A loop phenylalanine, flanked by three light-chain side chains of the starting antibody Fv, marks the binding site on this DUF4174 domain-containing protein.

Target sequence: MGIGTMNSQAQSLGTLKWQNRIIILMDAAGDTQVRNAQLAAFKAVESELQERDLLIFCYNGRQLLNQDLTLSSYKIFGVDELSFQGVILLGKDGGVKLKEPFPVAPQRIFTLIDGMPMRRAELKRSGKH

Starting Fv: VH: EVQLQQSGAELVKPGASVKLSCTASGFTFTSYITHWVKQRPEQGLEWIGRINPKSGETKYDPKFQGKATITADTSSNSAYLQLSSLTSEDTAVYYCSRFRPFIGPAYWGQGTLVTVSA VL: DIQMTQSPSSLSASLGGKVTITCKASQDIDTGLAWYQHKPGKGPRLLIHYASELEPGIPSRFSGSGSGRDYSFSISNLEPEDIATYYCLQVYQLLTFGGGTKLEIK

Backbone model:
Amino acid sequence: MGIGTMNSQAQSLGTLKWQNRIIILMDAAGDTQVRNAQLAAFKAVESELQERDLLIFCYNGRQLLNQDLTLSSYKIFGVDELSFQGVILLGKDGGVKLKEPFPVAPQRIFTLIDGMPMRRAELKRSGKH
Amino acid sequence: EVQLQQSGAELVKPGASVKLSCTASGFTFTSYITHWVKQRPEQGLEWIGRINPKSGETKYDPKFQGKATITADTSSNSAYLQLSSLTSEDTAVYYCSRFRPFIGPAYWGQGTLVTVSA
Amino acid sequence: DIQMTQSPSSLSASLGGKVTITCKASQDIDTGLAWYQHKPGKGPRLLIHYASELEPGIPSRFSGSGSGRDYSFSISNLEPEDIATYYCLQVYQLLTFGGGTKLEIK
């Protein structure tokens, strides 16, 4: 018993600042086929996502969904029901680093991140170039 | 740089209509909702409504349905607020605003004063 | 529709003092709340979003807290430039401003 009473505290995405980079697949009342193709492209490179502390969420115009398309315990506010259908990348500082229409190649995201000062410092600490 | 430039002050008679403009620059106008806000000294700030410039879809606070009409012209990167059947209660400063994504209204026009006077 | 009840409507306080303003939502808004400073002749200035997250460049003497329906905003070490009207705004579902609080420093 408890399916309808999951005790998950609602949290803003801001609680992930300084821990994770965030990809949001924006799909407000859009073509889920295109969104799902984009999501599949990211799922195919899971280890590259994890190396960069990337989390993936989907926004369906009403709610934030986890990567597996279940309702997220994280919430976003100030979403203006944008007509934009595409990828938003948030840095660890919470700032928007990329906003591009679908499709976006995962390598585009990784190249962008790898050029950032914080990412270069992370790589130096781990002994990776 | 994000900018919202509003039309100049209006002096209008009761019963008339007025149309205010808000012209966007420094961002893709069709990618962002435009909001309108009313400011009266004694009543503070009130959200009027919003428009999606790409689709033309609008939403209004119930207090402004029938009073306010929000439109957009994508060719001029402009949103408009029309106020009808003006009364002294419509004397106010009117702001347009755009969200900072995931935050809320963060970019504001300079405001347009509307004075309704016999 | 979500209604926001802001208290008090006006405040008078001394320089260096502390004031607290509250907003109560008619329903749970899950920290979807922002605080604004408004001075005559200018558009509102965003101070805090998500109930407690301070905007870049805003002094740490401004703070916000709360959850559910109940939210607070405080200014400590009051300075003359803090004379303004302050508003909460719920951004959970559409937009609703609180009634505002006029702050005077005496």
């Amino acid at each position: 018993m408890g399916i309808g009473t999951m005790n998950s505290q609602a949290q803003s995405l801001g609680t992930l600042k300084w821990q994770n980079r965030i990809i949001i697949l924006m799909d407000a009342a859009g073509d889920t086929q295109v969104r799902n193709a984009q999501l599949a492209a990211f799922k195919a490179v899971e280890s590259e996502l994890q190396e960069r502390d990337l989390l993936i969420f989907c926004y369906n115009g009403r709610q934030l969904l986890n990567q597996d398309l279940t309702l997220s315990s994280y919430k976003i506010f100030g979403v203006d029901e944008l007509s934009f259908q595409g990828v938003i990348l948030l840095g660890k500082d919470g700032g928007v680093k990329l906003k591009e229409p679908f499709p976006v190649a995962p390598q585009r995201i990784f190249t962008l991140i790898d050029g950032m000062p914080m990412r270069r410092a992370e790589l130096k600490r781990s002994g990776k170039h | 740089e994000v900018q919202l430039q509003q039309s100049g002050a209006e002096l209008v008679k009761p019963g008339a209509s007025v149309k205010l403009s808000c012209t966007a620059s420094g961002f893709t106008f069709t990618s962002y909702i435009t909001h309108w806000v009313k400011q009266r000294p004694e009543q503070g700030l009130e959200w009027i409504g919003r428009i999606n410039p790409k689709s033309g879809e609008t939403k209004y606070d119930p207090k402004f349905q029938g009073k306010a009409t929000i439109t957009a012209d994508t060719s001029s990167n402009s949103a408009y607020l029309q106020l009808s059947s003006l009364t002294s209660e419509d004397t106010a400063v009117y702001y347009c605003s755009r969200f900072r994504p995931f935050i809320g209204p963060a970019y504001w026009g300079q405001g347009t004063l509307v004075t309704v006077s016999a | 529709d979500i209604q926001m009840t802001q208290s008090p409507s006006s405040l008078s306080a001394s320089l260096g003092g502390k004031v607290t303003i509250t907003c109560k939502a008619s329903q749970d808004i899950d920290t979807g709340l922002a605080w604004y400073q408004h001075k005559p002749g200018k558009g509102p200035r965003l101070l805090i979003h998500y109930a407690s997250e301070l905007e870049p460049g805003i002094p740490s003497r401004f703070s916000g807290s709360g959850s559910g329906r109940d939210y607070s905003f405080s200014i400590s070490n009051l300075e003359p430039e803090d004379i303004a009207t302050y508003y909460c705004l719920q951004v959970y579902q559409l937009l609703t401003f609180g009634g505002g609080t006029k702050l005077e420093i005496k």

All structures and outcomes here are computational predictions, untested by experiment. Binder residues carry the prefix H: (heavy) or L: (light), target residues have none, and numbering is sequential along each chain. Each candidate derives from the best design so far, the parent, and replaces it only by outperforming it.

## Candidate 1

H:Tyr32→Asn replaces a residue without steady target contact, and H:Phe99→Asn removes a CDR-H3 ring resting on Gly78 and Asp80. With both introduced, predicted affinity falls. No reliable pose emerges; lost ring packing is a possible cause.

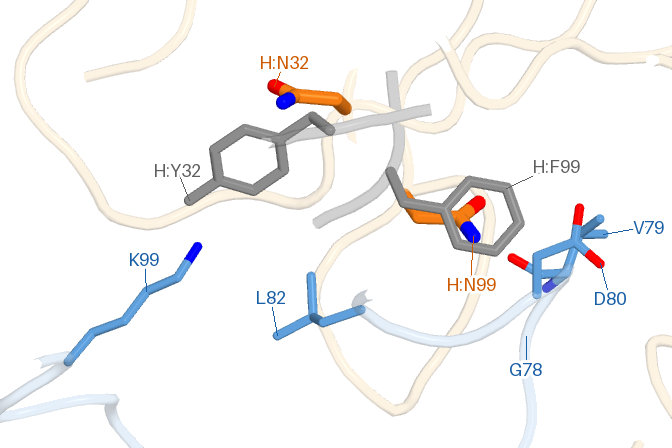
H:Phe99→Asn and H:Tyr32→Asn near Gly78 and Asp80, with old side chains gray, new ones orange and target residues blue. Dashes in these pictures mark polar contacts in a single prediction; a bond that most other predictions lack is treated as absent in the text.

## Candidate 2

H:Phe99→Ile alters the same ring, H:Arg100→Lys a neighbor without steady contact, and L:Tyr92→Phe a CDR-L3 partner of Phe77. If these go ahead, the parent is expected to remain the better binder. The complex is too uncertain to show why.

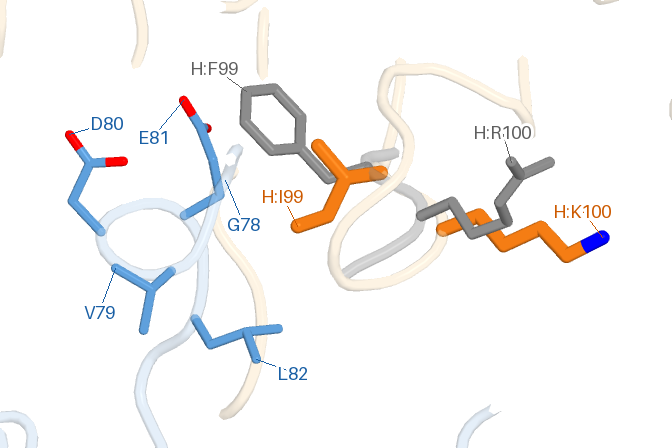
H:Phe99→Ile and H:Arg100→Lys beside the target loop from Gly78 to Leu82.

## Candidate 3

L:Thr31→Tyr (CDR-L1) and L:Val91→Phe (CDR-L3) enlarge residues that only graze Phe77 and, for the valine, Gly78. Predicted affinity afterward stands above the parent's, and both are carried forward.

L:Tyr31 lies against Gly14 and Lys17, while L:Phe91 covers Phe77 and Gly78. Glycines leave backbone exposed, which plausibly suits flat rings. The pose also shifts: L:Tyr50 leaves Ser12 and Phe77, and CDR-H1 gains hydrogen bonds to Glu81, Leu82 and Ser83. Neither mutation can be credited alone.

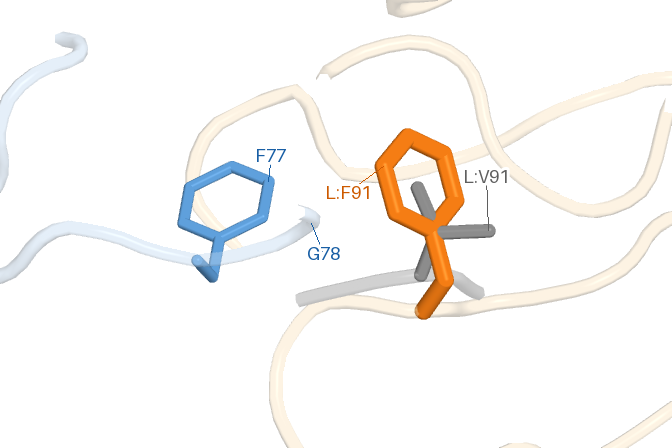
L:Val91→Phe at Phe77 and Gly78, with the old binder laid onto the new pose.

## Candidate 4

L:Asp30→Gly removes a side chain that touches Phe77 and hydrogen-bonds to Ser12 and the Leu13–Gly14 backbone. L:Tyr92→Asp replaces a ring lying on Lys75 and Phe77. With these introduced, modelled affinity falls sharply. L:Gly30 has no steady contact, and a salt bridge from L:Asp92 to Lys75 apparently cannot repay the lost bonds and packing.

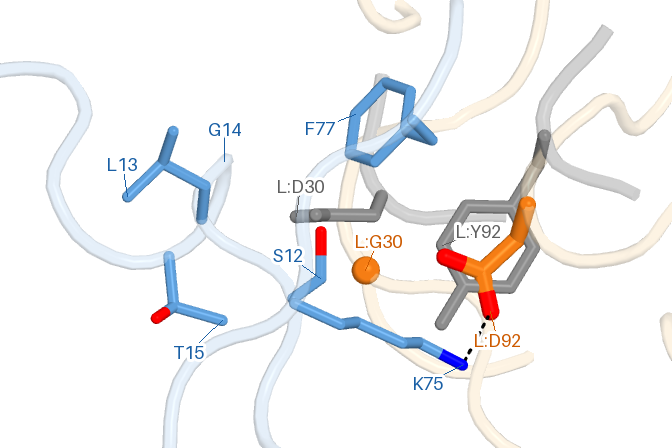
L:Asp30→Gly and L:Tyr92→Asp near Ser12, Gly14, Lys75 and Phe77.

## Candidate 5

H:Ser31→Arg changes a hydrogen-bond partner of Leu82 and Ser83, while H:Phe99→Arg and L:Tyr31→Gly take rings off Gly78/Asp80 and Gly14/Lys17, respectively. If all are made, the parent is predicted to bind far better. No dependable pose results, suggesting that positive charge near this acidic loop cannot replace the packing.

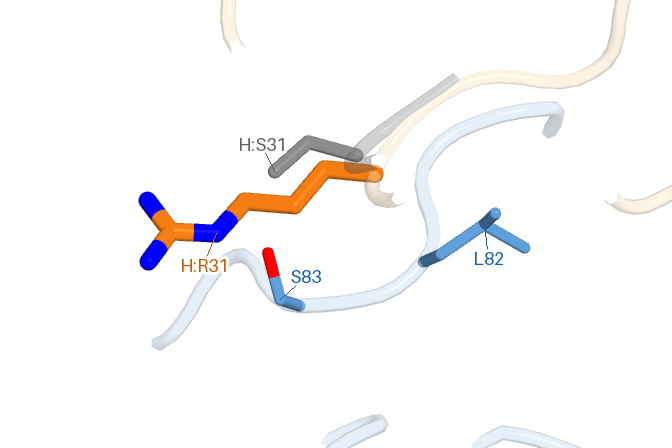
H:Ser31→Arg near Leu82 and Ser83, with the variant laid onto the parent's pose.

## Candidate 6

H:Arg50→Phe changes a CDR-H2 residue now only brushing Asp80, and H:Phe99→Leu replaces the ring over Gly78 and Asp80. Computed affinity stands below the parent's. H:Phe50 finds no steady partner, H:Leu99 keeps only Asp80, and H:Ile33 loses its backbone hydrogen bond to Asp80. Leucine may cover this loop less fully than phenylalanine.

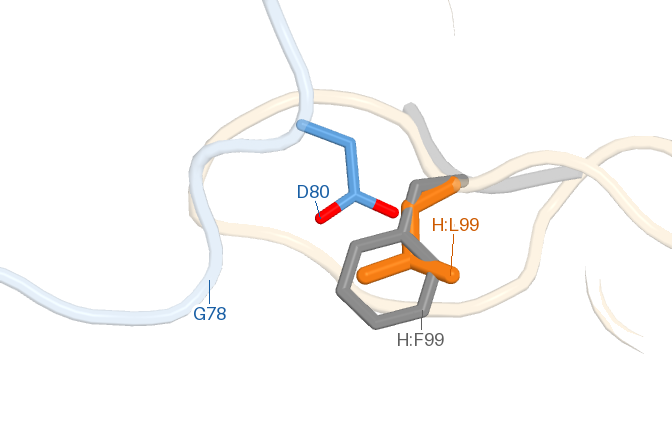
H:Phe99→Leu beside Gly78 and Asp80.

## Candidate 7

H:Tyr32→Asn and H:Pro101→Leu alter residues touching Glu81, and H:Phe99→Asp replaces the ring on Gly78 and Asp80. With the three introduced, predicted affinity drops steeply. The pose is unresolved, but a carboxylate placed beside Asp80 would plausibly be repelled.

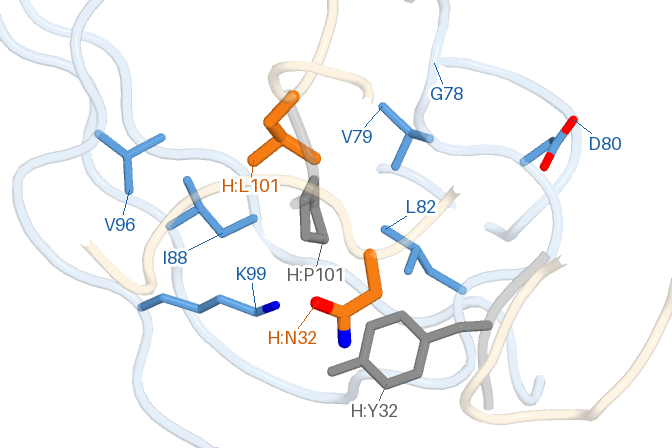
H:Pro101→Leu and H:Tyr32→Asn near Val79, Asp80, Ile88 and Val96.

## Candidate 8

L:Tyr50→Leu replaces a CDR-L2 ring against Lys17, Asp93 and Gly94, and L:Tyr92→Trp enlarges the ring on Lys75 and Phe77. If both go ahead, the parent is expected to be much the stronger binder. Without a trustworthy pose, lost packing cannot be distinguished from crowding.

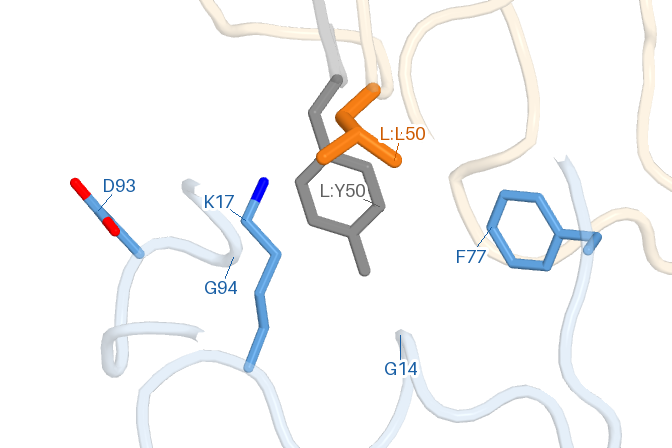
L:Tyr50→Leu among Lys17, Asp93 and Gly94.

## Candidate 9

H:Pro101→Leu changes the CDR-H3 contact with Glu81, and L:Tyr50→Trp widens the ring on Lys17, Asp93 and Gly94. Predicted affinity stands above the parent's, making this the new parent.

H:Leu101 reaches Val79, Ile88 and Val96. L:Trp50 contacts Gly14, Phe77 and Gly94 and hydrogen-bonds with Lys17 and Gly94, while L:Glu53 gains a salt bridge to Lys17. Either mutation could help by burying more nonpolar surface.

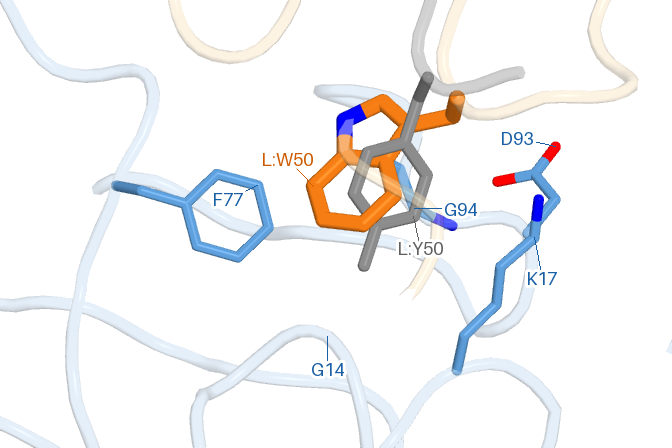
L:Tyr50→Trp among Gly14, Lys17, Phe77 and Gly94.

## Candidate 10

H:Phe99→Asp removes the ring on Gly78 and Asp80, and L:Trp50→Tyr shrinks the one spanning Gly14, Phe77 and Gly94. With both introduced, computed affinity falls greatly, and the binder cannot be placed reliably. Earlier parents accommodate L:Tyr50, so suspicion falls on the acid beside Asp80.

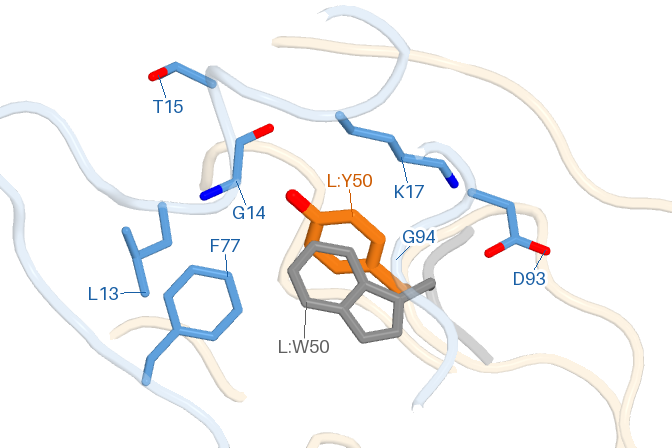
L:Trp50→Tyr near Gly14, Lys17 and Gly94, with the variant laid onto the parent's pose.

## Candidate 11

H:Tyr32→Gly removes a ring hydrogen-bonded to Glu81, and L:Tyr31→His shortens one resting on Lys17. If these are made, the parent is predicted to bind far more strongly. H:Gly32 merely skims Asp80 and Leu82, L:His31 lacks steady contact, and H:Ser31 loses its bond to Ser83. Both edges of the interface appear to loosen.

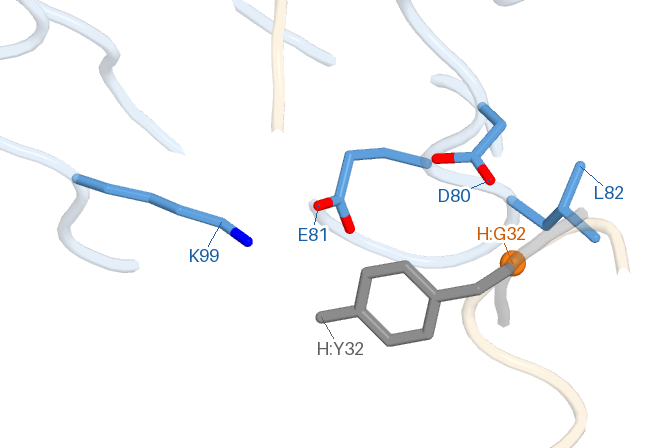
H:Tyr32→Gly beside Asp80, Glu81 and Leu82.

## Candidate 12

H:Tyr32→Asn changes the Glu81 partner, and L:Trp50→Tyr the ring across Gly14, Phe77 and Gly94. L:Glu53→Leu removes an acid paired with Lys17 but close to Asp93. Modelled affinity stands above the parent's, and all three are carried forward.

H:Asn32 hydrogen-bonds to Asp80, L:Tyr50 rests on Lys17 and Gly94, and L:Leu53 touches Asp93. Relief of like-charge repulsion may outweigh the lost salt bridge, although no mutation is tested alone.

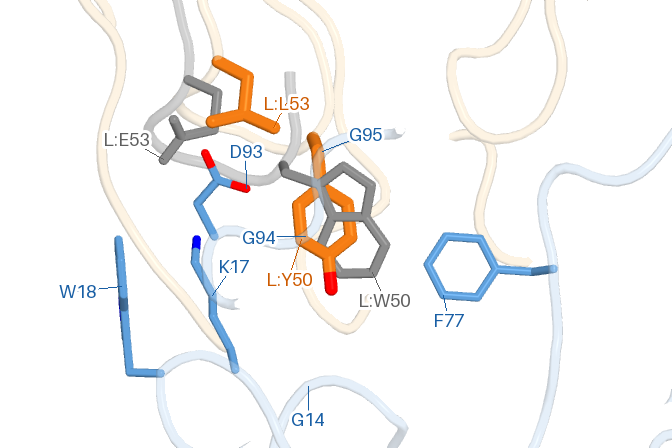
L:Trp50→Tyr and L:Glu53→Leu near Lys17, Asp93 and Gly94.

## Candidate 13

L:Phe91→Val and L:Tyr92→Leu replace rings that share Phe77 and touch Gly78 and Lys75, respectively. With both introduced, predicted affinity falls sharply. Each new residue retains only Phe77, and L:Asp30 loses Phe77 and its bonds to the Leu13–Gly14 backbone. The rings may therefore support neighboring contacts as well as their own.

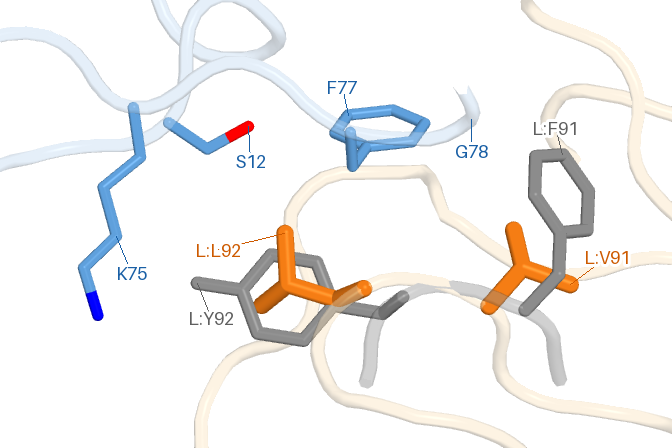
L:Phe91→Val and L:Tyr92→Leu around Lys75, Phe77 and Gly78.

## Candidate 14

H:Ile33→Val trims a residue on Asp80 and Leu82, L:Tyr50→His alters the ring on Lys17 and Gly94, and L:Tyr92→Leu replaces that on Lys75 and Phe77. If these go ahead, the parent is expected to remain the better binder.

H:Val33 preserves its contacts, and L:His50 hydrogen-bonds with Lys17 and Gly94. L:Leu92 again misses Lys75, and L:Asp30 suffers the same losses, which points toward the shared leucine.

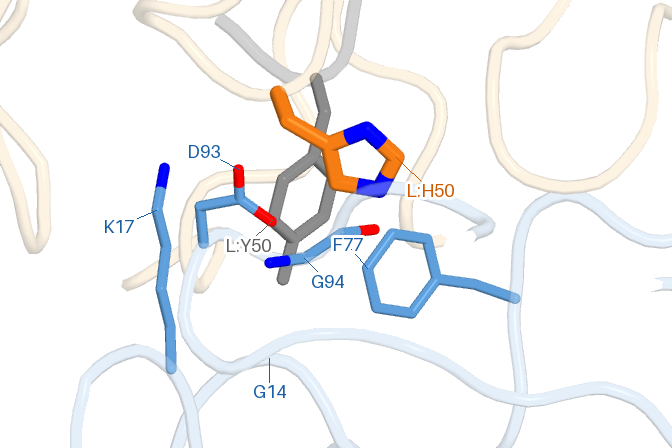
L:Tyr50→His near Lys17 and Gly94.

## Candidate 15

H:Ser31→Pro changes the partner of Leu82 and Ser83, L:Leu53→Ile the contact with Asp93, and L:Tyr92→Met the ring on Lys75 and Phe77. Predicted affinity stands far below the parent's. No credible pose explains this, though proline lacks serine's hydroxyl and methionine offers no flat face.

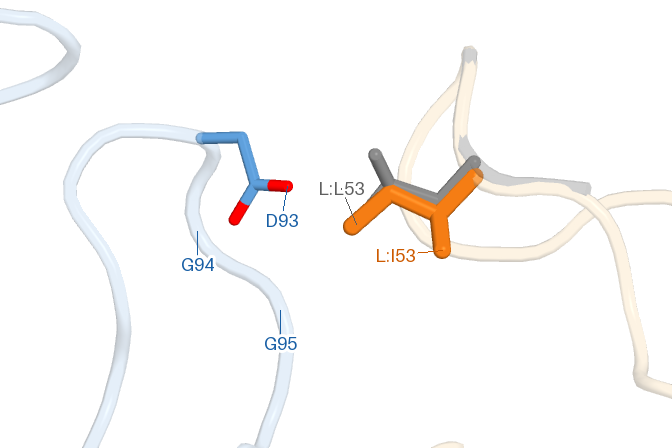
L:Leu53→Ile near Asp93 and Gly94, with the variant laid onto the parent's pose.

## What the predictions favor

Candidate 12 is the best design, with a confidently modelled interface and predicted binding far better than the start's. It carries H:Tyr32→Asn, H:Pro101→Leu, L:Thr31→Tyr, L:Glu53→Leu and L:Val91→Phe.

Final Fv: VH: EVQLQQSGAELVKPGASVKLSCTASGFTFTSNITHWVKQRPEQGLEWIGRINPKSGETKYDPKFQGKATITADTSSNSAYLQLSSLTSEDTAVYYCSRFRLFIGPAYWGQGTLVTVSA VL: DIQMTQSPSSLSASLGGKVTITCKASQDIDYGLAWYQHKPGKGPRLLIHYASLLEPGIPSRFSGSGSGRDYSFSISNLEPEDIATYYCLQFYQLLTFGGGTKLEIK

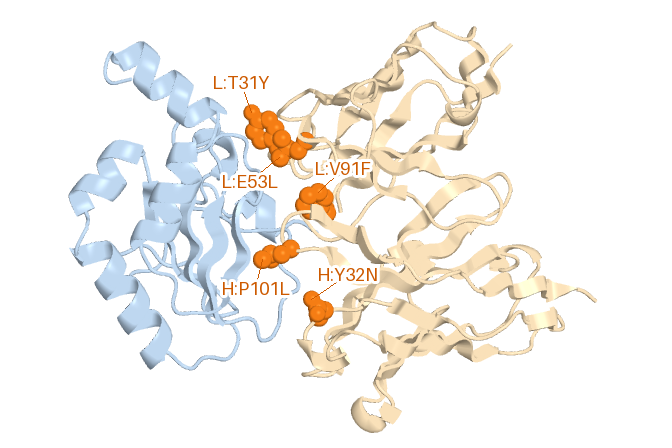
The final complex, with the target pale blue, the binder pale orange and side chains that differ from the start as orange spheres.

On the light chain, the predictions favor aromatic rings around Phe77 (L:Phe91 and L:Tyr92) and against Lys17 and nearby glycines (L:Tyr31, with L:Tyr50 or L:Trp50). They also favor a short hydrogen-bonding side chain, L:Asp30, at Ser12–Gly14, and possibly an uncharged residue beside Asp93.

On the heavy chain, H:Phe99 covers Gly78 and Asp80, and every candidate replacing it fares worse, though always alongside other mutations. Nonpolar H:Leu101 and the unvaried H:Phe102 occupy the hydrophobic patch around Val79 and Ile88. Small polar H:Ser31 and H:Asn32, with the H:Ile33 backbone, hydrogen-bond along Asp80–Ser83.

The predictions argue against putting charge in place of H:Phe99, replacing L:Tyr92, or cutting contacting side chains back to glycine.